A nanobody against uroporphyrin-III C-methyltransferase

The surface covered by this nanobody on uroporphyrin-III C-methyltransferase comprised a loop, neighbouring helices and a strand near the amino terminus. It mixed hydrophobic side chains with acidic and basic ones.

Target sequence: MKQNFKMKRIYETPDSDDGFRVLIDRLWPRGIKKEVAKVDLWMKEIAPSPELRKWFCHDPELFPQFRKNYLKELKEDPLHKEQVDILKQKVMEEPVTLLYAAKDQLHNHAIVLYEFLLEKN

Starting nanobody: QVQLQESGGGLVQAGGSLRLSCAASGFTSSIYAMGWYRQAPGKEREFVAAILRDGGTKYADSVKGRFTISRDNAKNTVYLQMNSLKPEDTAVYYCAALVRRGDGVADYWGQGTQVTVSS

Predicted starting complex, target first:
Amino acid sequence: MKQNFKMKRIYETPDSDDGFRVLIDRLWPRGIKKEVAKVDLWMKEIAPSPELRKWFCHDPELFPQFRKNYLKELKEDPLHKEQVDILKQKVMEEPVTLLYAAKDQLHNHAIVLYEFLLEKN
Amino acid sequence: QVQLQESGGGLVQAGGSLRLSCAASGFTSSIYAMGWYRQAPGKEREFVAAILRDGGTKYADSVKGRFTISRDNAKNTVYLQMNSLKPEDTAVYYCAALVRRGDGVADYWGQGTQVTVSS
């Protein structure tokens, strides 16, 4: 069965096609209550390390290096690797939607994780 | 060597429409995503819309329902249809692309096109 990962801002209306909804931010997004977010799993440990996030600061000029460093965390850090394995197992059962809060919907950690999960099965 | 060329900007009255185009050239591999950003005087550049590798579209809250992004893969061109334009949509609009490059992804930006919406 083909794996079906999606990415979507948490503030968008939940859709029945979303399947298993995973929040991939380390901090709970401002302005949305847990009761209405319909998050099935808050996976804080998949997010970039606090140090990497602080360094990046959503600066587009830093995005290539941010991507390299975040990919390293996903591949080499045991805690991140464990979370990746959970997501890969879950997508075999149903679609998985990666939820994030960032307003910049291209230069963010979600697109890095999304592309990582879709490449090199 | 990779180039993004925007077109379609201009002056329009509030309530009007414009269509921006971004033609991409110089690519030897696939584009992961393309999108639009805008920067008004005195403000930070902000995300407007994007279209992903799988065809999925993303929009900033301020433009949902008014703007539509689409892609013509045969022409490597992304379009931004902007309807119901408001004075607060006035900005320089930039095209951006994330392009596969070896094991990595490279980020490319166009020169920008001015959109001015008068009341």
């Amino acid at each position: 069965m083909k794996q079906n990962f999606k990415m979507k801002r948490i503030y968008e209306t939940p859709d029945s096609d979303d399947g298993f909804r995973v929040l991939i931010d380390r901090l709970w997004p401002r302005g949305i209550k847990k009761e209405v977010a319909k998050v099935d799993l808050w996976m804080k440990e998949i997010a970039p390390s606090p140090e990497l996030r602080k360094w990046f600061c959503h600066d587009p000029e830093l995005f290539p290096q941010f991507r390299k460093n975040y990919l390293k965390e996903l591949k080499e850090d045991p805690l991140h690797k464990e979370q990746v394995d959970i997501l890969k197992q879950k997508v075999m059962e149903e679609p998985v939607t990666l939820l994030y809060a960032a307003k910049d919907q291209l230069h963010n950690h979600a697109i890095v994780l999304y592309e990582f999960l879709l490449e090199k099965n | 060597q990779v180039q993004l060329q925007e077109s379609g900007g201009g002056l329009v009255q509030a309530g009007g429409s414009l269509r921006l185009s971004c033609a991409a050239s110089g690519f030897t591999s696939s584009i992961y995503a393309m999108g639009w950003y805008r920067q008004a005087p005195g403000k930070e550049r902000e995300f407007v819309a994007a279209i992903l590798r799988d065809g999925g579209t993303k929009y900033a809250d301020s433009v949902k329902g008014r703007f539509t992004i689409s892609r013509d893969n045969a022409k490597n061109t992304v379009y931004l249809q902007m309807n119901s334009l408001k004075p607060e949509d006035t900005a320089v609009y930039y095209c951006a692309a994330l392009v596969r490059r070896g094991d990595g992804v490279a980020d490319y930006w166009g020169q920008g096109t001015q959109v001015t919406v008068s009341s």

Residues are numbered sequentially along each chain, not by an antibody convention. All structures and binding outcomes here were computed, and none was measured.

In the starting model, the binder's framework residues Y37, F47 and W109 met the target loop from D104 to H107. CDR2 reached target M7 and Y114, CDR1 lay against E115, and CDR3 extended to the helix bearing F63 and R67. Each round edited the best design so far, called the parent sequence.

Round 1. Owing to Y32P and L98F, the predicted complex weakened greatly. Binder Y32 in CDR1 had rested against target E115, and L98 in CDR3 against target F63 and L106. The variant could not be placed reliably. Proline may have distorted CDR1, or phenylalanine crowded a site fitted to leucine, but the two effects could not be separated.

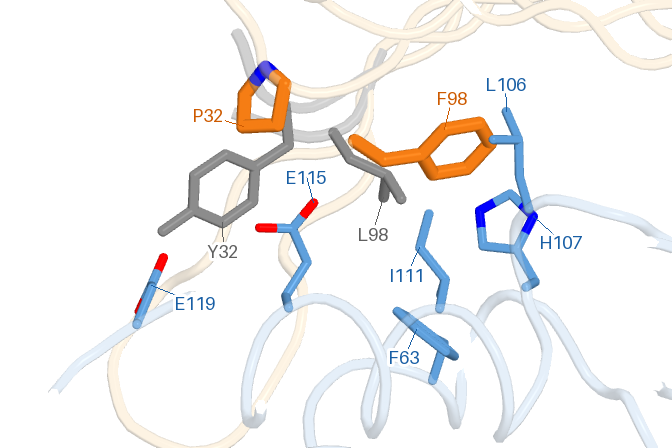
Y32P and L98F laid onto the parent pose near target F63, L106 and E115, with old side chains gray, new ones orange and target residues blue. Throughout, dashed lines are the polar contacts of just the one model drawn; the description keeps to bonds found in a majority of the models.

Round 2. Summed up in a word, the prediction for G56L was "better". The CDR2 glycine had made no lasting contact, whereas leucine lay against target M7 and Y114, probably burying exposed hydrophobic surface. Binder L52 shifted from target M7 to I111 and Y114, and binder R100 lost its salt bridge to target E119. G56L was carried forward.

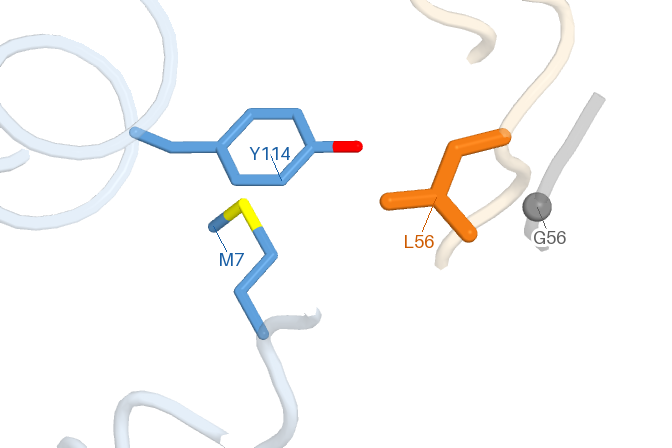
G56L with target M7 and Y114.

Round 3. Relative to the parent sequence, G35E with G104W was predicted to strongly disfavor complex formation. Binder G35 in CDR1 had only grazed target L106, and G104 in CDR3 target R67. No dependable binding mode remained. A carboxylate forced against L106 was one plausible cause, and the bulk of tryptophan another.

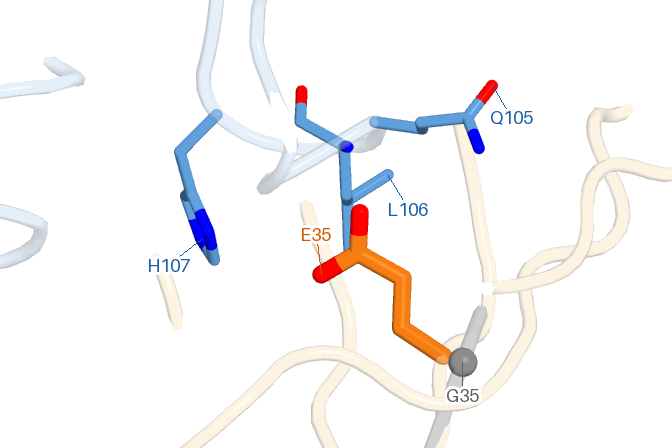
G35E laid onto the parent pose beside target Q105, L106 and H107.

Round 4. With K58R and L98P, the computed affinity fell sharply. Binder K58 in CDR2 had hydrogen-bonded to the backbone of target M7 while lying along M7 and Q105, and binder L98 had touched target F63 and L106. The variant's position was uncertain. Arginine preserved the charge, so suspicion fell on the backbone constraint of proline, although neither edit was tested alone.

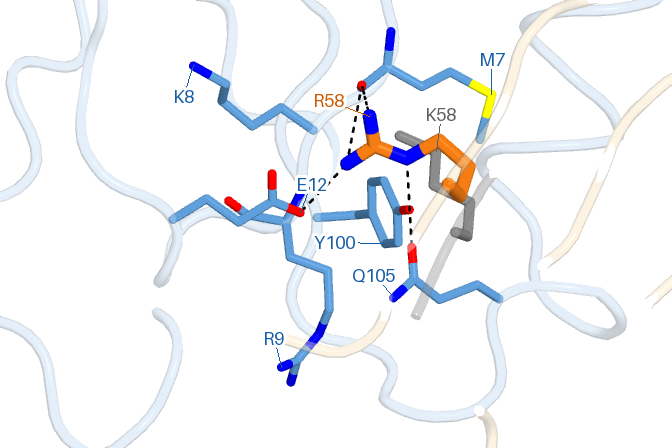
K58R with target M7, R9, E12 and Q105.

Round 5. What K58E did to predicted binding was weaken it severely. This edit alone left the binder without a credible placement. Glutamate is shorter than lysine and cannot donate the hydrogen bond to the target M7 backbone, and its negative charge was probably costly to bury beside M7 and Q105.

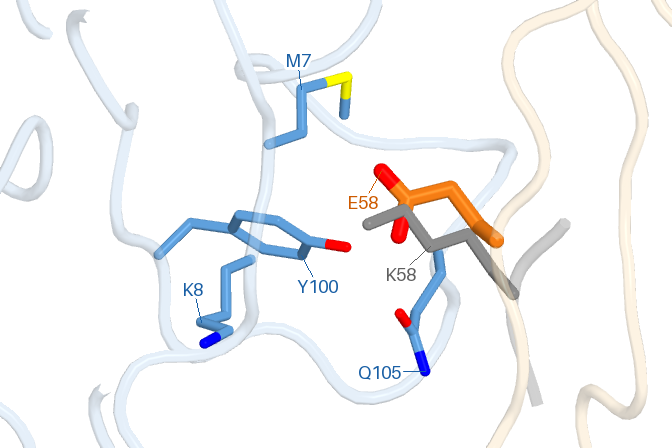
K58E with target M7, K8, Y100 and Q105.

Round 6. Owing to L52W and K58W, the modelled complex became far weaker. Binder L52 had fitted against target I111 and Y114, and K58 against target M7 and Q105. No trustworthy arrangement emerged afterwards, suggesting that at least one indole ring was too large for the space beneath CDR2.

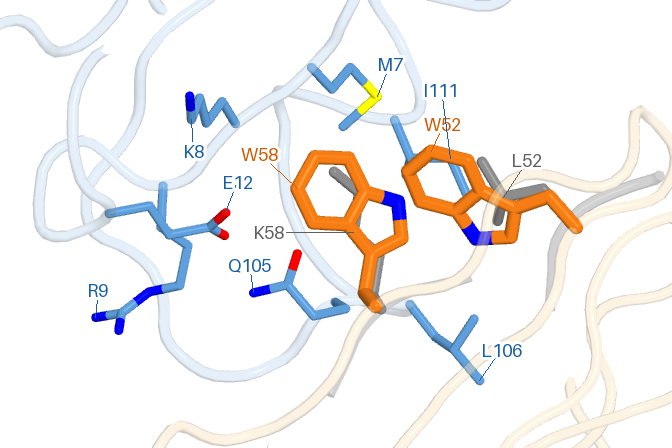
L52W and K58W with target M7, Q105, L106 and I111.

Round 7. In a word, the computed verdict on D103N with G104K was "worse". Both CDR3 positions merely brushed target R67, before and after. Binder V105 lost contact with target P64, while binder R100 regained its bridge to target E119. Removing an acid and adding a base made the loop more positive, which probably suited the neighbourhood of R67 poorly.

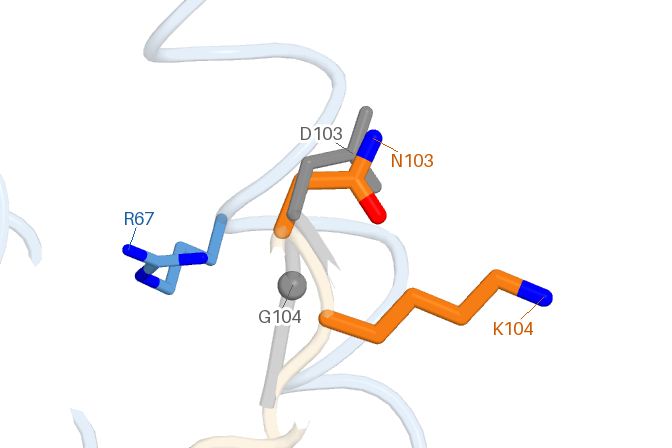
D103N and G104K with target R67.

Round 8. Compared with the parent sequence, K58M with D107L seemed to disfavor the modelled complex. Binder D107 in CDR3 had hydrogen-bonded to target H107 and touched P64, while binder K58 had held the target M7 backbone. The nanobody now sat differently, with M58 against target E76, P78 and K81, and L107 against target E45 and L79. Losing the polar anchors may have released the original orientation.

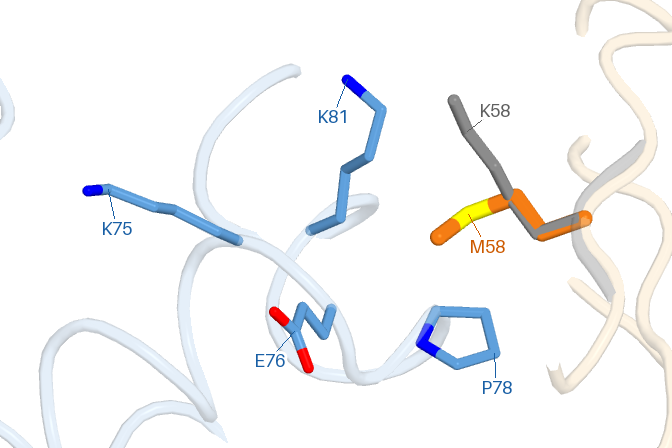
K58M near target E76, P78 and K81, with the old binder laid onto the new pose.

Round 9. With Y32D and V105S, the expected affinity fell. Binder Y32 had by now only skimmed target R67, and its replacement put a negative charge near target E115. Binder V105 had covered target F63, P64 and R67, whereas serine kept only R67. Repulsion or lost packing could have contributed, and the return of the bridge from binder R100 to target E119 did not compensate.

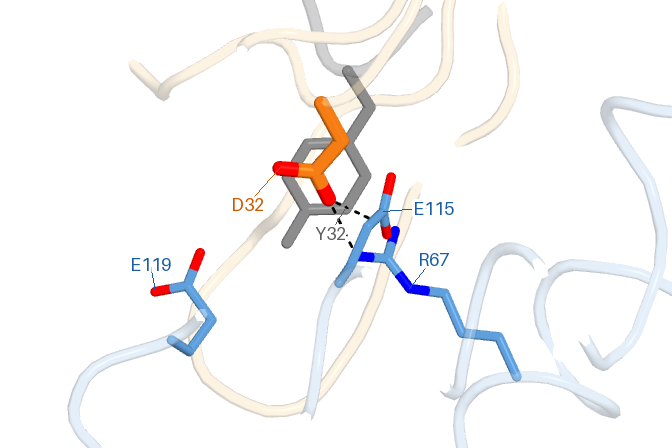
Y32D with target R67, E115 and E119.

Round 10. What S30G and K58L did to predicted binding was strengthen it. Position 30 in CDR1 made no stable contact in either form. Leucine at 58 gave up the hydrogen bond to target M7 but stayed against Q105, so a positive charge there was dispensable. Binder D54 gained packing against target Y114, yet binder Y37 and L98 left target L106, and binder D61 approached the like charge of target E12. These contacts did not clearly explain the gain. Both edits were kept.

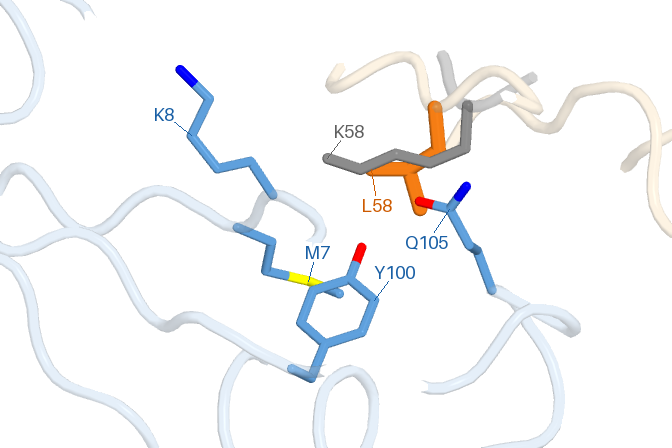
K58L with target M7, K8, Y100 and Q105.

Round 11. Owing to A50I, the computed complex weakened greatly. Both side chains at this CDR2 position touched target L106, and the only contact lost was between binder V105 and target F63. That scarcely accounted for so large an effect, though a branched side chain may have been too bulky against L106.

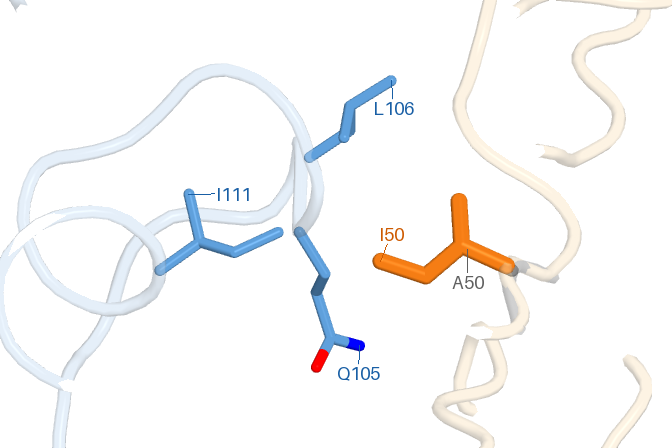
A50I with target Q105, L106 and I111.

Round 12. The one-word prediction for G104D with V105S was "better". The binder's new D104 formed a salt bridge with target K68, where glycine had only grazed R67. Serine at 105 kept target R67 but gave up F63 and P64. Binder F47 and L98 gained contact with target L106, although L98 left F63 and binder R100 drew near the like charge of target R67. An acid facing this basic helix was a plausible source of the gain, but its effect was not isolated. Both edits entered the parent sequence.

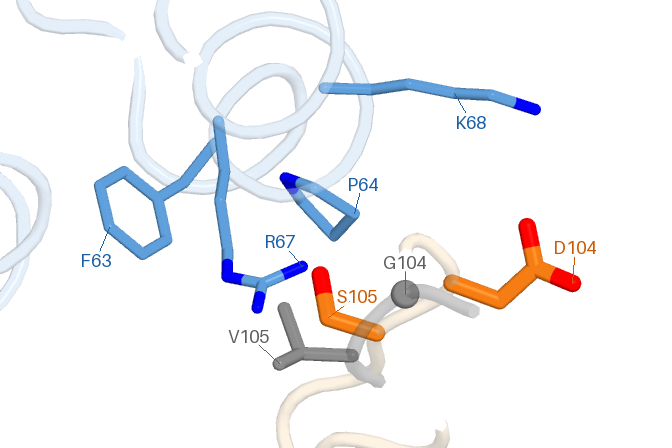
G104D and V105S with target F63, P64, R67 and K68.

Round 13. Relative to the parent sequence, Y32H with Y59N was predicted to disfavor association. Binder Y32 had lain against target I111 and E115, whereas histidine hardly reached E115. Position 59 in CDR2 kept its hydrogen bond to target Q105, which was made through the binder's backbone. Binder L52 lost target I111 and binder L98 lost target L106, consistent with looser hydrophobic packing.

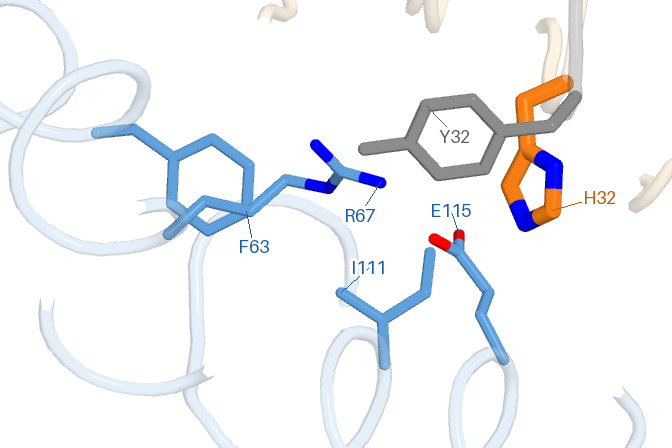
Y32H with target F63, R67, I111 and E115.

Round 14. With R100E, the predicted affinity stayed about where it was. The CDR3 arginine had paired with target E115 while sitting near the positive R67. Glutamate paired with target R67 while sitting near the negative E119. Each charge apparently met one attraction and one repulsion, and the edit was not kept.

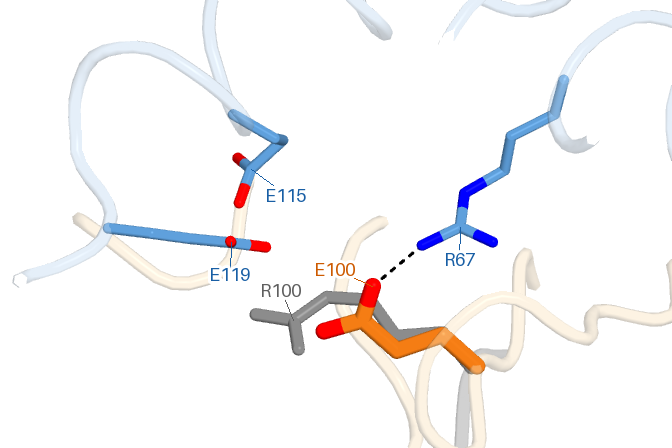
R100E with target R67, E115 and E119.

Round 15. What D104G and S105A did to modelled binding was weaken it greatly. The salt bridge to target K68 gave way to a hydrogen bond from the glycine backbone to target R67. Alanine touched R67 as serine had, and binder L98 regained target F63. The result supported a role for the acid, although loss of the serine hydroxyl may also have mattered.

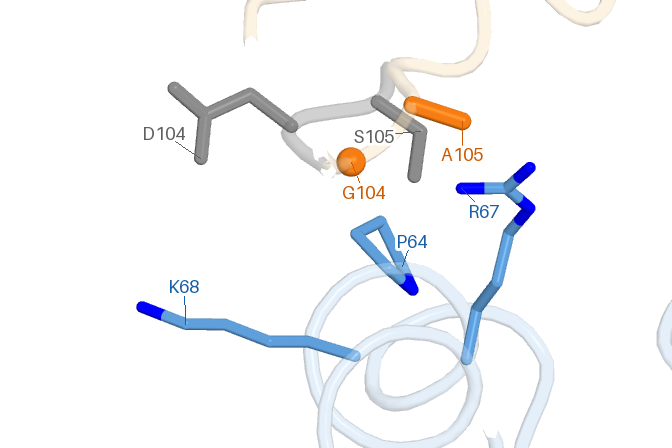
D104G and S105A with target P64, R67 and K68.

Round 16. Owing to A50Y, the predicted complex was far weaker. Alanine had sat against target L106, and with tyrosine the binder found no convincing position. Together with A50I, this suggested room for only a small side chain.

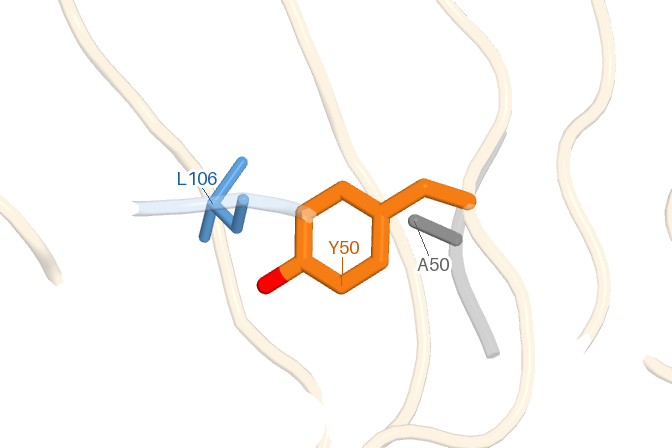
A50Y with target L106.

Round 17. Put in a word, the computed outcome of Y32Q with D54H was "worse". Glutamine lost the tyrosine's packing against target I111 and scarcely met E115. In CDR2, histidine touched target L118 in place of the aspartate's hydrogen bond and packing with Y114. Binder L98 also moved from target L106 to F63. Either edit could have been responsible.

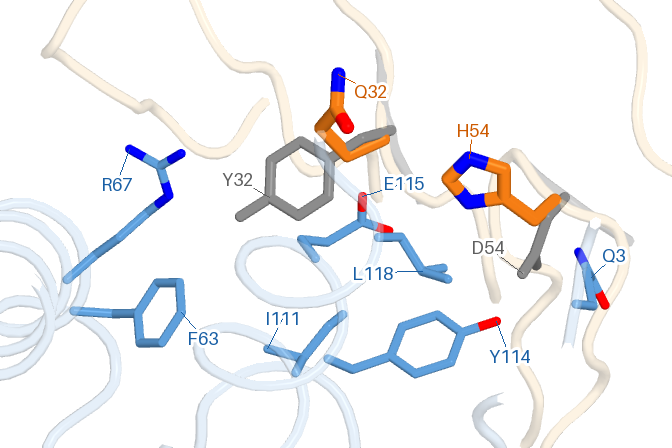
Y32Q and D54H with target I111, Y114, E115 and L118.

Round 18. Against the parent sequence, A33Y seemed to strongly disfavor the modelled complex. The CDR1 alanine had lightly touched target L106 and I111. Tyrosine pressed against both, reached F63 and hydrogen-bonded to H107. However, binder Y32 moved from target I111 and E115 to R67, and binder L58 lost a contact it had by then made with target M7. The ring apparently won its contacts at the expense of the surrounding fit.

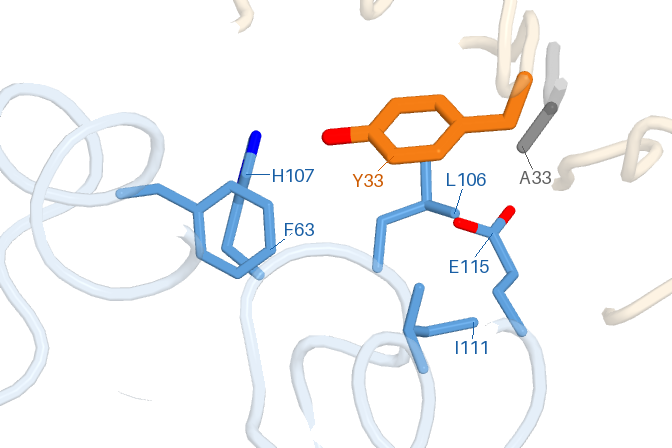
A33Y with target F63, L106, H107, I111 and E115.

The best design was that of round 12, carrying S30G, G56L, K58L, G104D and V105S. It was predicted to bind far better than the starting nanobody, and its interface was modelled with confidence.

Final nanobody: QVQLQESGGGLVQAGGSLRLSCAASGFTSGIYAMGWYRQAPGKEREFVAAILRDGLTLYADSVKGRFTISRDNAKNTVYLQMNSLKPEDTAVYYCAALVRRGDDSADYWGQGTQVTVSS

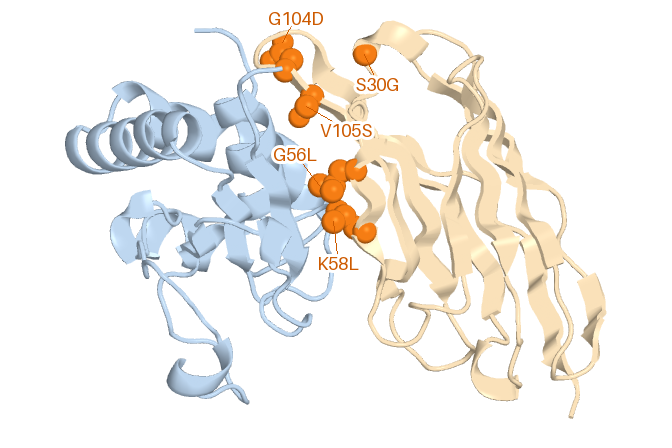
The final complex, with the target pale blue, the binder pale orange and side chains that differ from the start as orange spheres.

The predictions favored a close fit around the target loop from D104 to H107, supplied by binder Y37, F47, L98 and W109, with hydrogen bonds from Y37, D107 and the backbone of Y59. Beside it, they favored leucines at binder positions 52, 56 and 58 over target M7, Q105, I111 and Y114, with L56 the only gain traced to a single edit. Every variant that replaced binder Y32 fared worse, though each carried a second edit.

At the rim, the favored design paired binder D61 with target R9, K64 with target E12, and D54 with target Y114. Its CDR3 offered the acids D103 and D104 to target K75 and K68, while position 100 accepted either charge. The predictions argued against a more positive CDR3 tip, an acid at binder position 58 and, less certainly, acids at 32 and 35. They argued strongly against bulk at binder A33 and A50, where a small side chain appeared to let the rest of the interface close around target L106.